Scientist: The target is a DUF4031 domain-containing protein: MAVYVDDMRAPYGRMVMCHMLADTDQELHAMAARIGVARRWHQKAGTPHSHYDICLSKRMKAVAAGAVEIGRPDVAALIQRKRAATANDGEA

The starting binder is a nanobody: EVQLVESGGGLVQPGRSLTLSCAASGFTVSDYAMGWYRQAPGKQRELVAAIFLTVTFYADSVKGRFTISRDNAKNSIYLQMNSLRPEDTALYYCAAMDDEREIMYWGQGTQVTVSS

Modelled complex:
Amino acid sequence: MAVYVDDMRAPYGRMVMCHMLADTDQELHAMAARIGVARRWHQKAGTPHSHYDICLSKRMKAVAAGAVEIGRPDVAALIQRKRAATANDGEA
Amino acid sequence: EVQLVESGGGLVQPGRSLTLSCAASGFTVSDYAMGWYRQAPGKQRELVAAIFLTVTFYADSVKGRFTISRDNAKNSIYLQMNSLRPEDTALYYCAAMDDEREIMYWGQGTQVTVSS
């Protein structure tokens, strides 16, 4: 399990979005391609906060394809794990 | 050609149950994420429940009380509403989510009124 989706939010109008994250950007982009999410929705590339903003229908497709539903504490733990991995690989 | 027709709405007392139905034509319901939305007077339309394949989603306000389901043979989705409350009063819409075209198809809505 390398791709994650967090809780749905209630942004503007009737659009409800969540974040899709992964252990690596490669895994993140592979799932995005699989479920048909355009690259423009990719935010914060190359950082521990790298993610896509996805709508409900895409979130459901990601879960059907094996993405793991996570809550806020799990998102925080993932980001800290990715931040630690970046520090060990040296400075960018 | 795409049509969604809701039925099953009505006036019910608090604590009672109601089943909404949505019959689809012009597309296959199992190919799309399908959902129920509701709109109370003076409020924005809100998501109630959604279904795609075996994956379901529920608004927090209805979890444990409402159940969405799909019958592929009848090309239909349903919303079983148990333990109804006055705050569930709204016009309920069936929706099909065409996320590739980034559009939503809507039915005409069916009224649910929960009152003493």

Numbering runs sequentially along each chain. Where do the two meet?

Colleague: Mostly along a target helix carrying L56, S57, M60, K61 and A64. The binder's CDR2 lays hydrophobic side chains against it, while in CDR3, D99 pairs with target K58 and K61, and E102 with target R40. All structures and outcomes here are computed predictions, not measurements. Each trial is compared with the incumbent, the best design so far.

Scientist: Suppose F57H/D99N/E102P goes in. What happens to binding?

Colleague: Predicted binding decreases. Binder F57 rests on target M8 and L56 in the starting design, and the other edits remove both salt-bridging acids. The variant has no reliable pose, so its contacts cannot show which edit matters.

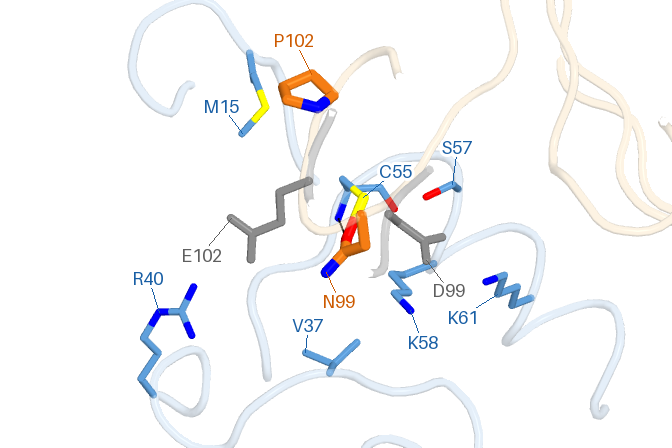
D99N/E102P near target R40, K58 and K61, with old side chains gray, new ones orange and target residues blue. Here and below, any dashes link polar atoms that lie close in one sampled model; a bond that most other predictions lack is treated as absent in the text.

Scientist: Does F52Y make the binder stickier?

Colleague: Yes, it is predicted to be stickier, and becomes the incumbent. Both rings lie against target M60, K61 and A64. Tyrosine keeps the aromatic surface and adds a hydroxyl, but the unchanged contacts do not explain the gain.

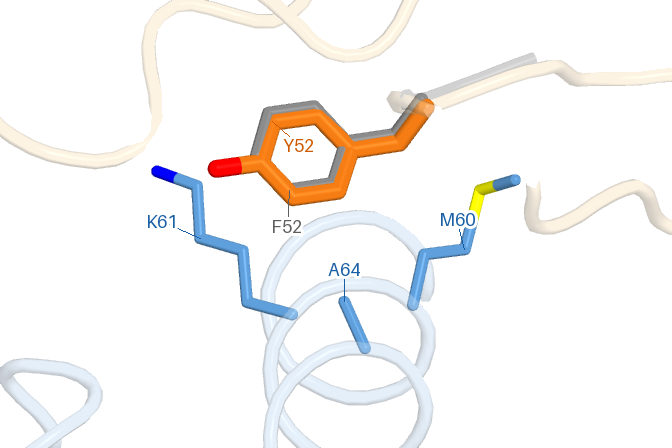
F52Y beside target M60, K61 and A64.

Scientist: How would you categorise Y52F/L53I/F57N/M97E?

Colleague: As affinity-reducing, in the model. The pose shifts. Binder E97 adds hydrogen bonds to target L56 and S57, where methionine only packs, and N57 trades phenylalanine's packing for a hydrogen bond to target R59. However, position 52 loses target K61 and A64, I53 has no steady contact, and D99 loses its bridge to target K61. Those losses may outweigh the new bonds.

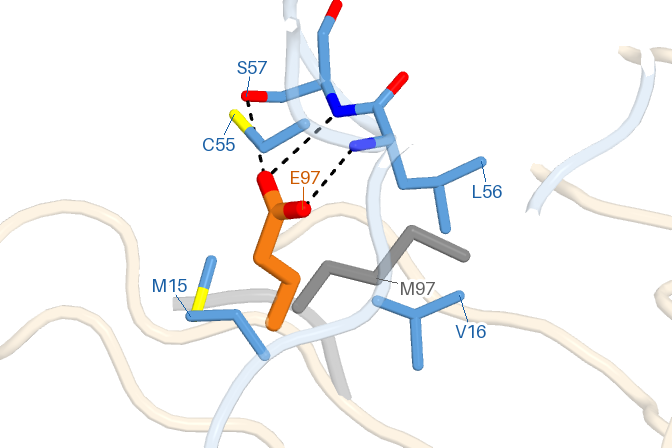
M97E near target M15, C55, L56 and S57, with the old binder laid onto the new pose.

Scientist: Is I51T/Y52T/T56I/F57I expected to enhance or reduce affinity?

Colleague: It is expected to reduce it greatly, and no dependable pose emerges. Binder I51 and T56 only graze target M60, whereas Y52 covers the helix and F57 meets target M8 and L56. Removing both rings is a plausible cause, though nothing is isolated.

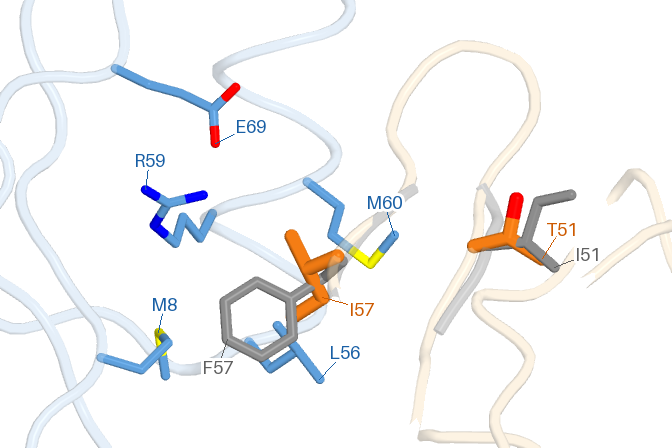
F57I/I51T near target M8, L56 and M60, with the variant laid onto the earlier pose.

Scientist: What happens to binding with D99E?

Colleague: Predicted binding falls sharply. Glutamate keeps the salt bridges to target K58 and K61 and adds a backbone hydrogen bond to K58, but loses aspartate's packing and its hydrogen bond to target S57. The charge is the same, so the longer side chain may simply fit poorly.

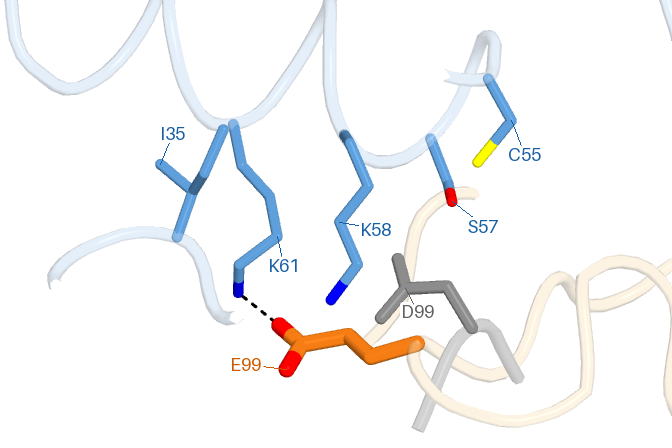
D99E beside target S57, K58 and K61.

Scientist: Does F57S/M97E/E102L make it stickier?

Colleague: Yes, stickier by prediction, and all three edits carry forward. In a shifted pose, binder E97 sits against target M15, C55 and L56, hydrogen-bonding to the backbone of L56 and S57 and to that serine's side chain. A carboxylate suits the exposed backbone NH groups typical of a helix's start. Binder L102 exchanges the bridge to target R40 for hydrophobic contact with M15, while binder S57 gives up the ring's packing. Framework E46 also pairs with target R9. No single edit can take the credit.

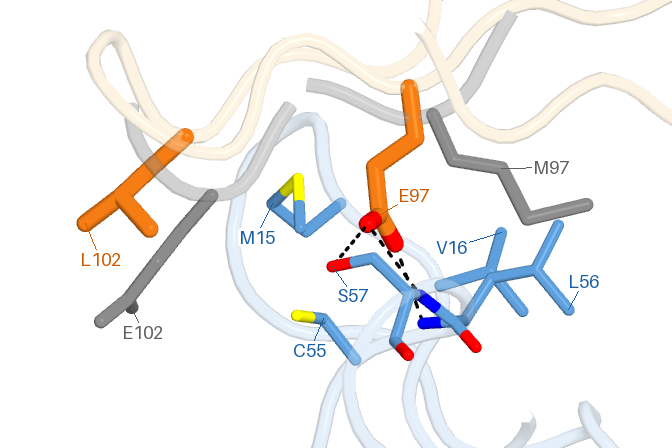
M97E/E102L near target M15, C55, L56 and S57, with the old binder laid onto the new pose.

Scientist: Is I103D affinity-enhancing, affinity-reducing or neutral?

Colleague: About neutral, as computed, so I103 stays. Either side chain lies against target R14, and aspartate adds a salt bridge to it. Meanwhile, binder M104 swaps its backbone-to-backbone bond with R14 for other contacts with that residue. The changes may cancel out.

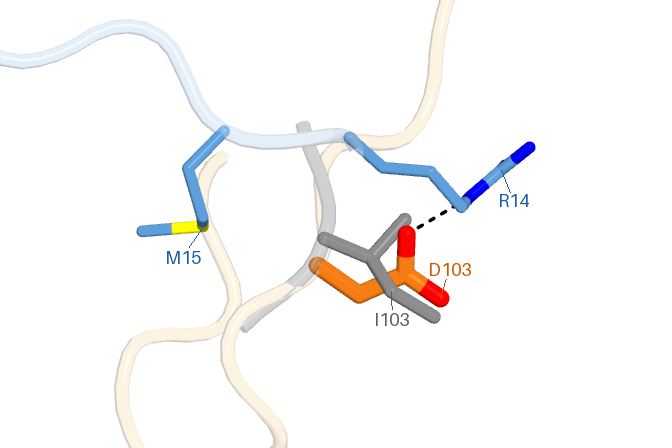
I103D beside target R14 and M15.

Scientist: Should A50L/Y52N/E97D/D98S enhance or reduce affinity?

Colleague: A large reduction is expected, with no trustworthy pose. In the incumbent, A50 fits against target L56 and M60, Y52 covers the helix, E97 bonds to its backbone, and D98 skims target M15. Crowding at 50, a missing ring and a shorter acid could each contribute.

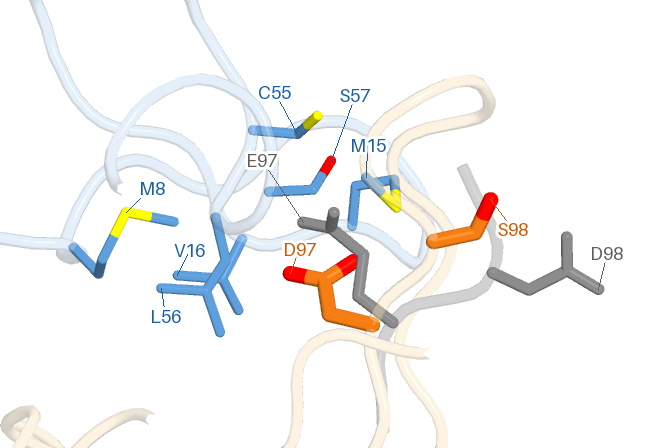
E97D/D98S near target M15, L56 and S57, with the variant laid onto the earlier pose.

Scientist: If T56I/D98V/D99L/I103W goes in, what happens?

Colleague: Modelled binding drops steeply. Binder T56 and D98 make little contact beforehand, but D99 hydrogen-bonds to target S57 and I103 leans on target R14. A bulkier, greasier CDR3 may fit badly, although the variant cannot be placed reliably enough to tell.

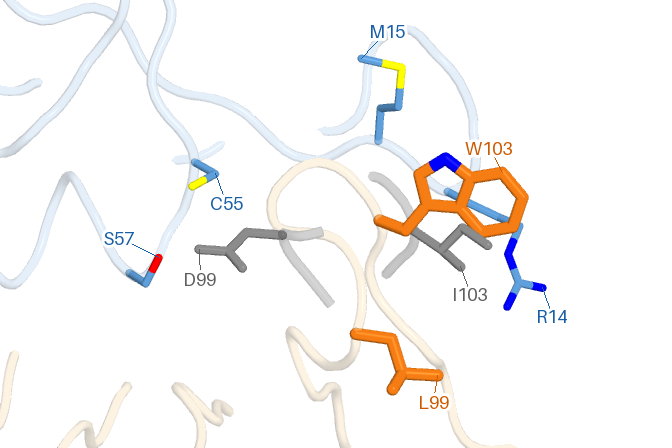
I103W/D99L near target R14, M15, C55 and S57.

Scientist: Is the binder stickier with A50F/V55M/S57M?

Colleague: No, it is predicted to be less sticky. Both methionines gain packing, M55 on target K61 and A64, and M57 on target R59 and M60. Yet F50 loses alanine's contact with target M60, and binder A33, E46 and W106 lose target L56, R9 and V16, respectively. Added bulk may disturb the wider fit.

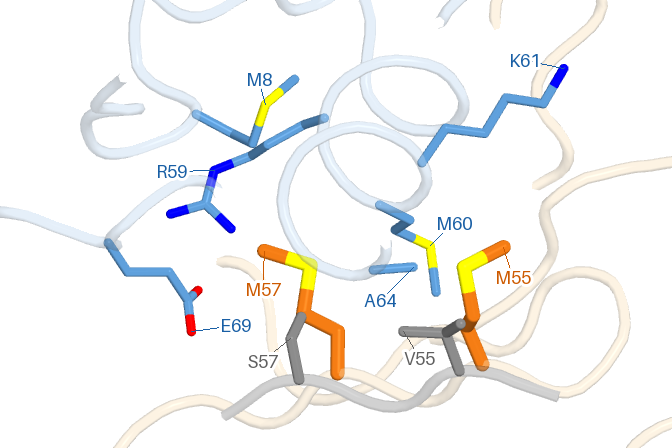
V55M/S57M near target R59, M60, K61 and A64.

Scientist: How would you categorise V55M alone?

Colleague: As affinity-enhancing in the prediction, making it the incumbent. Valine touches only target M60, while the longer, flexible methionine also reaches K61 and A64, probably covering more of the helix's nonpolar surface. That points to A50F, S57M or both as the previous trial's problem.

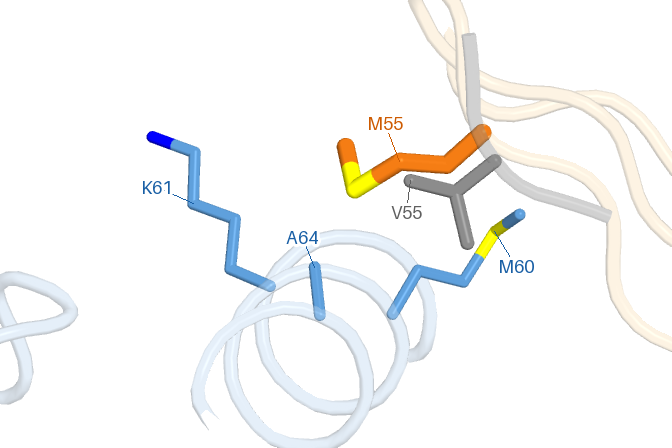
V55M beside target M60, K61 and A64.

Scientist: Is Y52I expected to be enhancing or reducing?

Colleague: It is expected to be strongly reducing. Isoleucine still meets target S57 and M60, as tyrosine does, but binder M55 loses target K61 and A64. The flat ring may help position its neighbour in a way a branched side chain cannot.

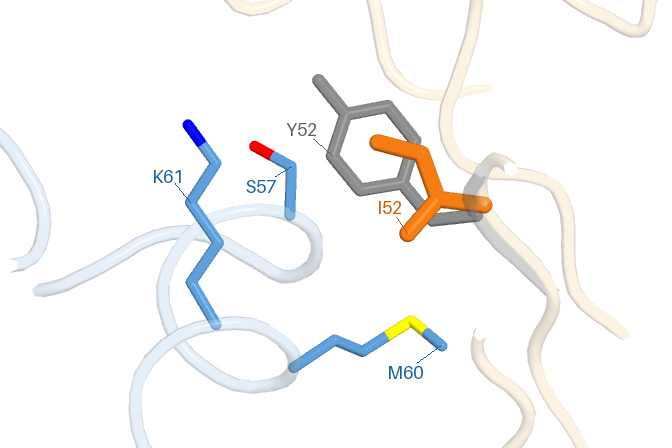
Y52I beside target S57, M60 and K61.

Scientist: What does M55D/T56Y/L102V do to binding?

Colleague: Predicted binding decreases. The short, charged D55 barely reaches the helix that methionine covers, and position 56 stays peripheral. Binder V102 keeps target M15 but exchanges W41 for Y12, and binder M104 gains M15. Lost packing at 55 is a likely contributor, though the edits are not separated.

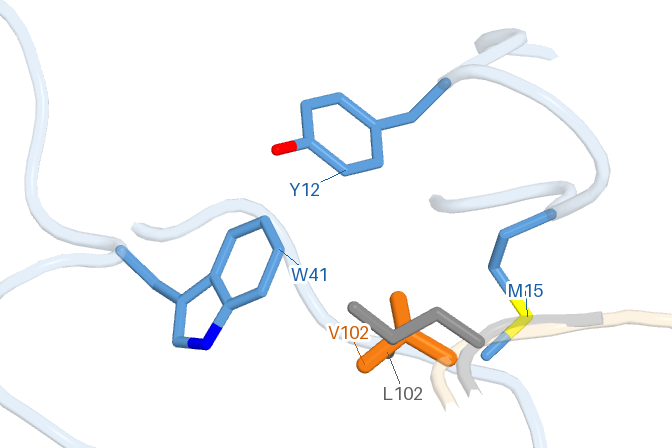
L102V beside target Y12, M15 and W41.

Scientist: Does I51W make it stickier?

Colleague: No, about equally sticky in the model, so I51 stays. Both residues only brush target M60, which suggests that the larger side chain adds little to the interface.

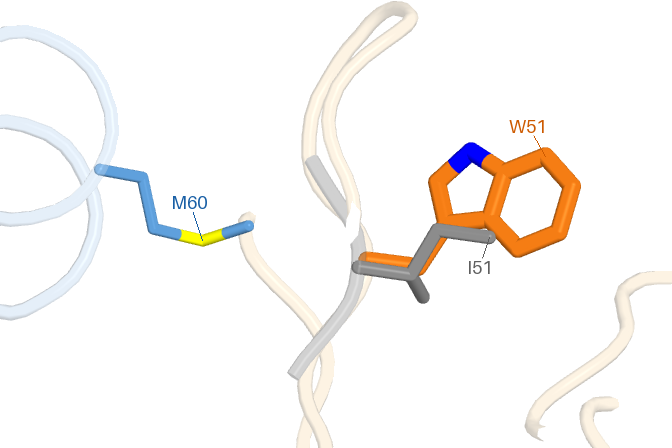
I51W near target M60.

Scientist: Which category fits T56F/D99A/I103V/M104V?

Colleague: Affinity-enhancing, as computed, and this is the new incumbent. Binder V104 keeps the backbone-to-backbone hydrogen bond with target R14 and adds packing on M15. V103 still rests on target R14, F56 remains marginal, and binder S57 gains target M60. A99 gives up the hydrogen bond to target S57, so that bond appears dispensable here. A closer fit around target M15 may help, but the gain belongs to the whole set.

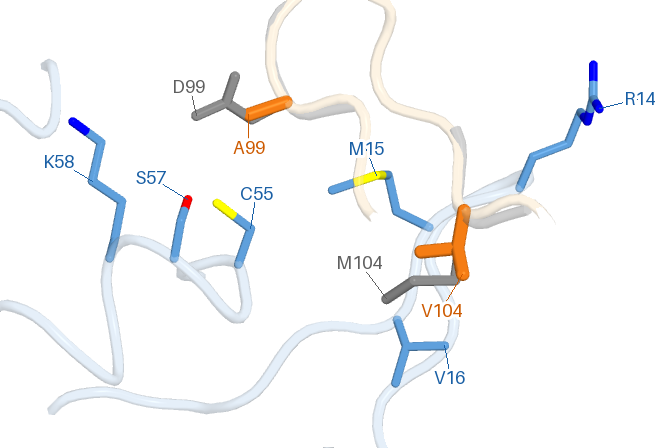
M104V/D99A near target R14, M15, C55 and S57.

Scientist: Would Y52T enhance or reduce affinity?

Colleague: It is expected to reduce it greatly. Threonine retains target M60 but loses target S57. Binder M55 also lets go of target A64, and binder S57 of target M60. Again, the ring seems to support the surrounding CDR2 contacts.

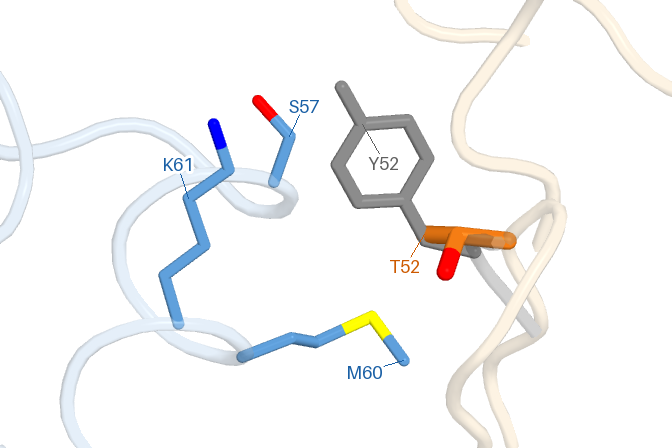
Y52T beside target S57, M60 and K61.

Scientist: Suppose I51Y/Y52A/F56L/E97D goes in. What happens?

Colleague: Predicted binding falls heavily, and the pose is unresolved. Binder positions 51 and 56 scarcely touch the target in the incumbent. Suspicion therefore falls on removing the Y52 ring and shortening E97, which may put the backbone of target L56 and S57 out of reach.

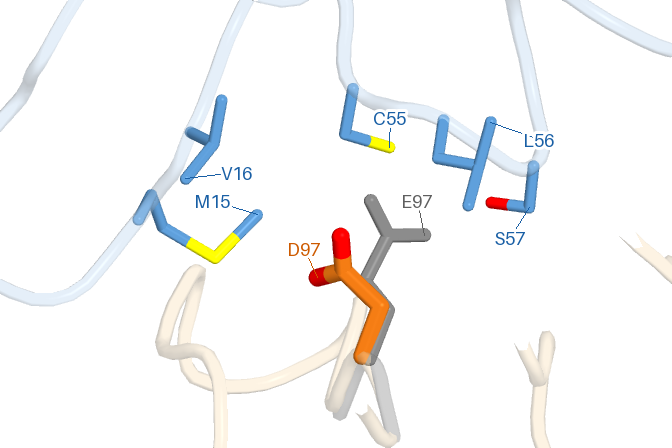
E97D near target M15, C55, L56 and S57, with the variant laid onto the earlier pose.

Scientist: Does V104Q make the binder stickier?

Colleague: No, it is predicted to be far less sticky. Valine sits against target M15 while its backbone bonds to target R14. The longer, polar glutamine may suit that nonpolar contact poorly, but there is no reliable pose to confirm it.

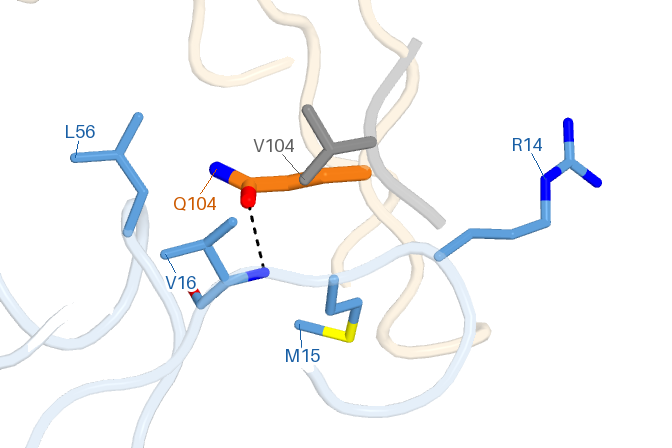
V104Q near target R14, M15, V16 and L56.

Scientist: How would you categorise E97M?

Colleague: As strongly affinity-reducing in the model, with no dependable pose. Methionine cannot reproduce glutamate's hydrogen bonds to target L56 and S57. Because this edit stands alone, it suggests that the shifted pose relies on that carboxylate, even though the starting pose accommodates methionine.

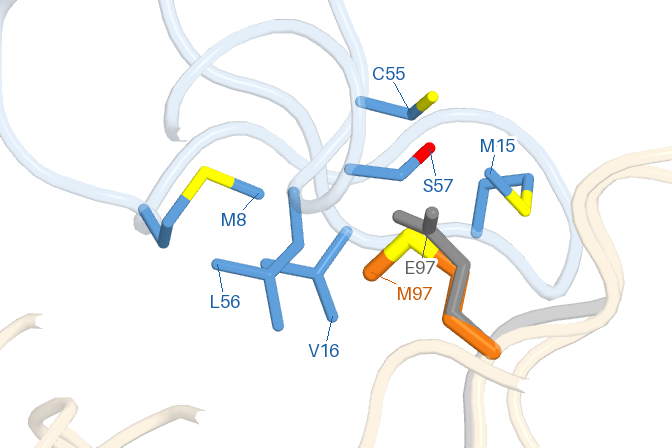
E97M near target M15, C55, L56 and S57, with the variant laid onto the earlier pose.

Scientist: Which design is best overall?

Colleague: The one carrying F52Y/V55M/T56F/F57S/M97E/D99A/E102L/I103V/M104V. It is predicted to bind far better than the start, with a confidently modelled interface. Its sequence is: EVQLVESGGGLVQPGRSLTLSCAASGFTVSDYAMGWYRQAPGKQRELVAAIYLTMFSYADSVKGRFTISRDNAKNSIYLQMNSLRPEDTALYYCAAEDAERLVVYWGQGTQVTVSS

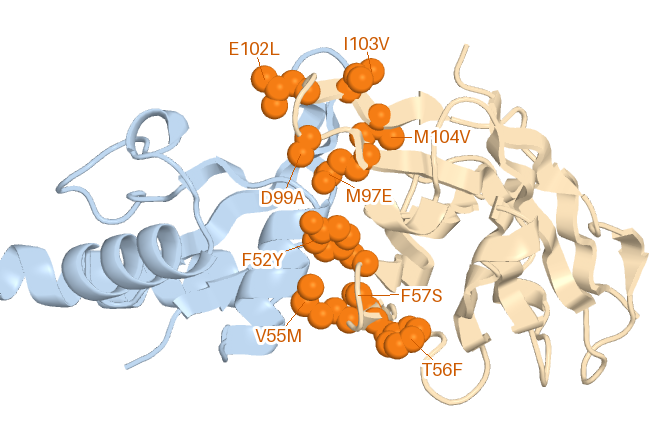
The whole final complex, with the target pale blue, the binder pale orange and side chains that differ from the start as orange spheres.

Scientist: What does this target want from a binder?

Colleague: At the helix, the predictions favor glutamate at binder position 97, bonding to target L56 and S57. They favor an aromatic ring at 52, preferably tyrosine, against target S57 and M60, and methionine at 55 to reach target M60, K61 and A64.

Around target R14 and M15, they favor moderately sized hydrophobic residues, binder L102, V103 and V104, with a backbone hydrogen bond from 104, although these all arrive in combined edits. The framework completes the interface: Q44 and E46 meet target R9, L47 meets target M8, and W106 meets target V16.

They argue most clearly against losing the ring at 52, methionine at 97, glutamate at 99 and glutamine at 104. Combined edits also cast doubt on bulk at 50 and aspartate at 55 or 97. Neither tryptophan at 51 nor an extra salt bridge from 103 brings a predicted gain.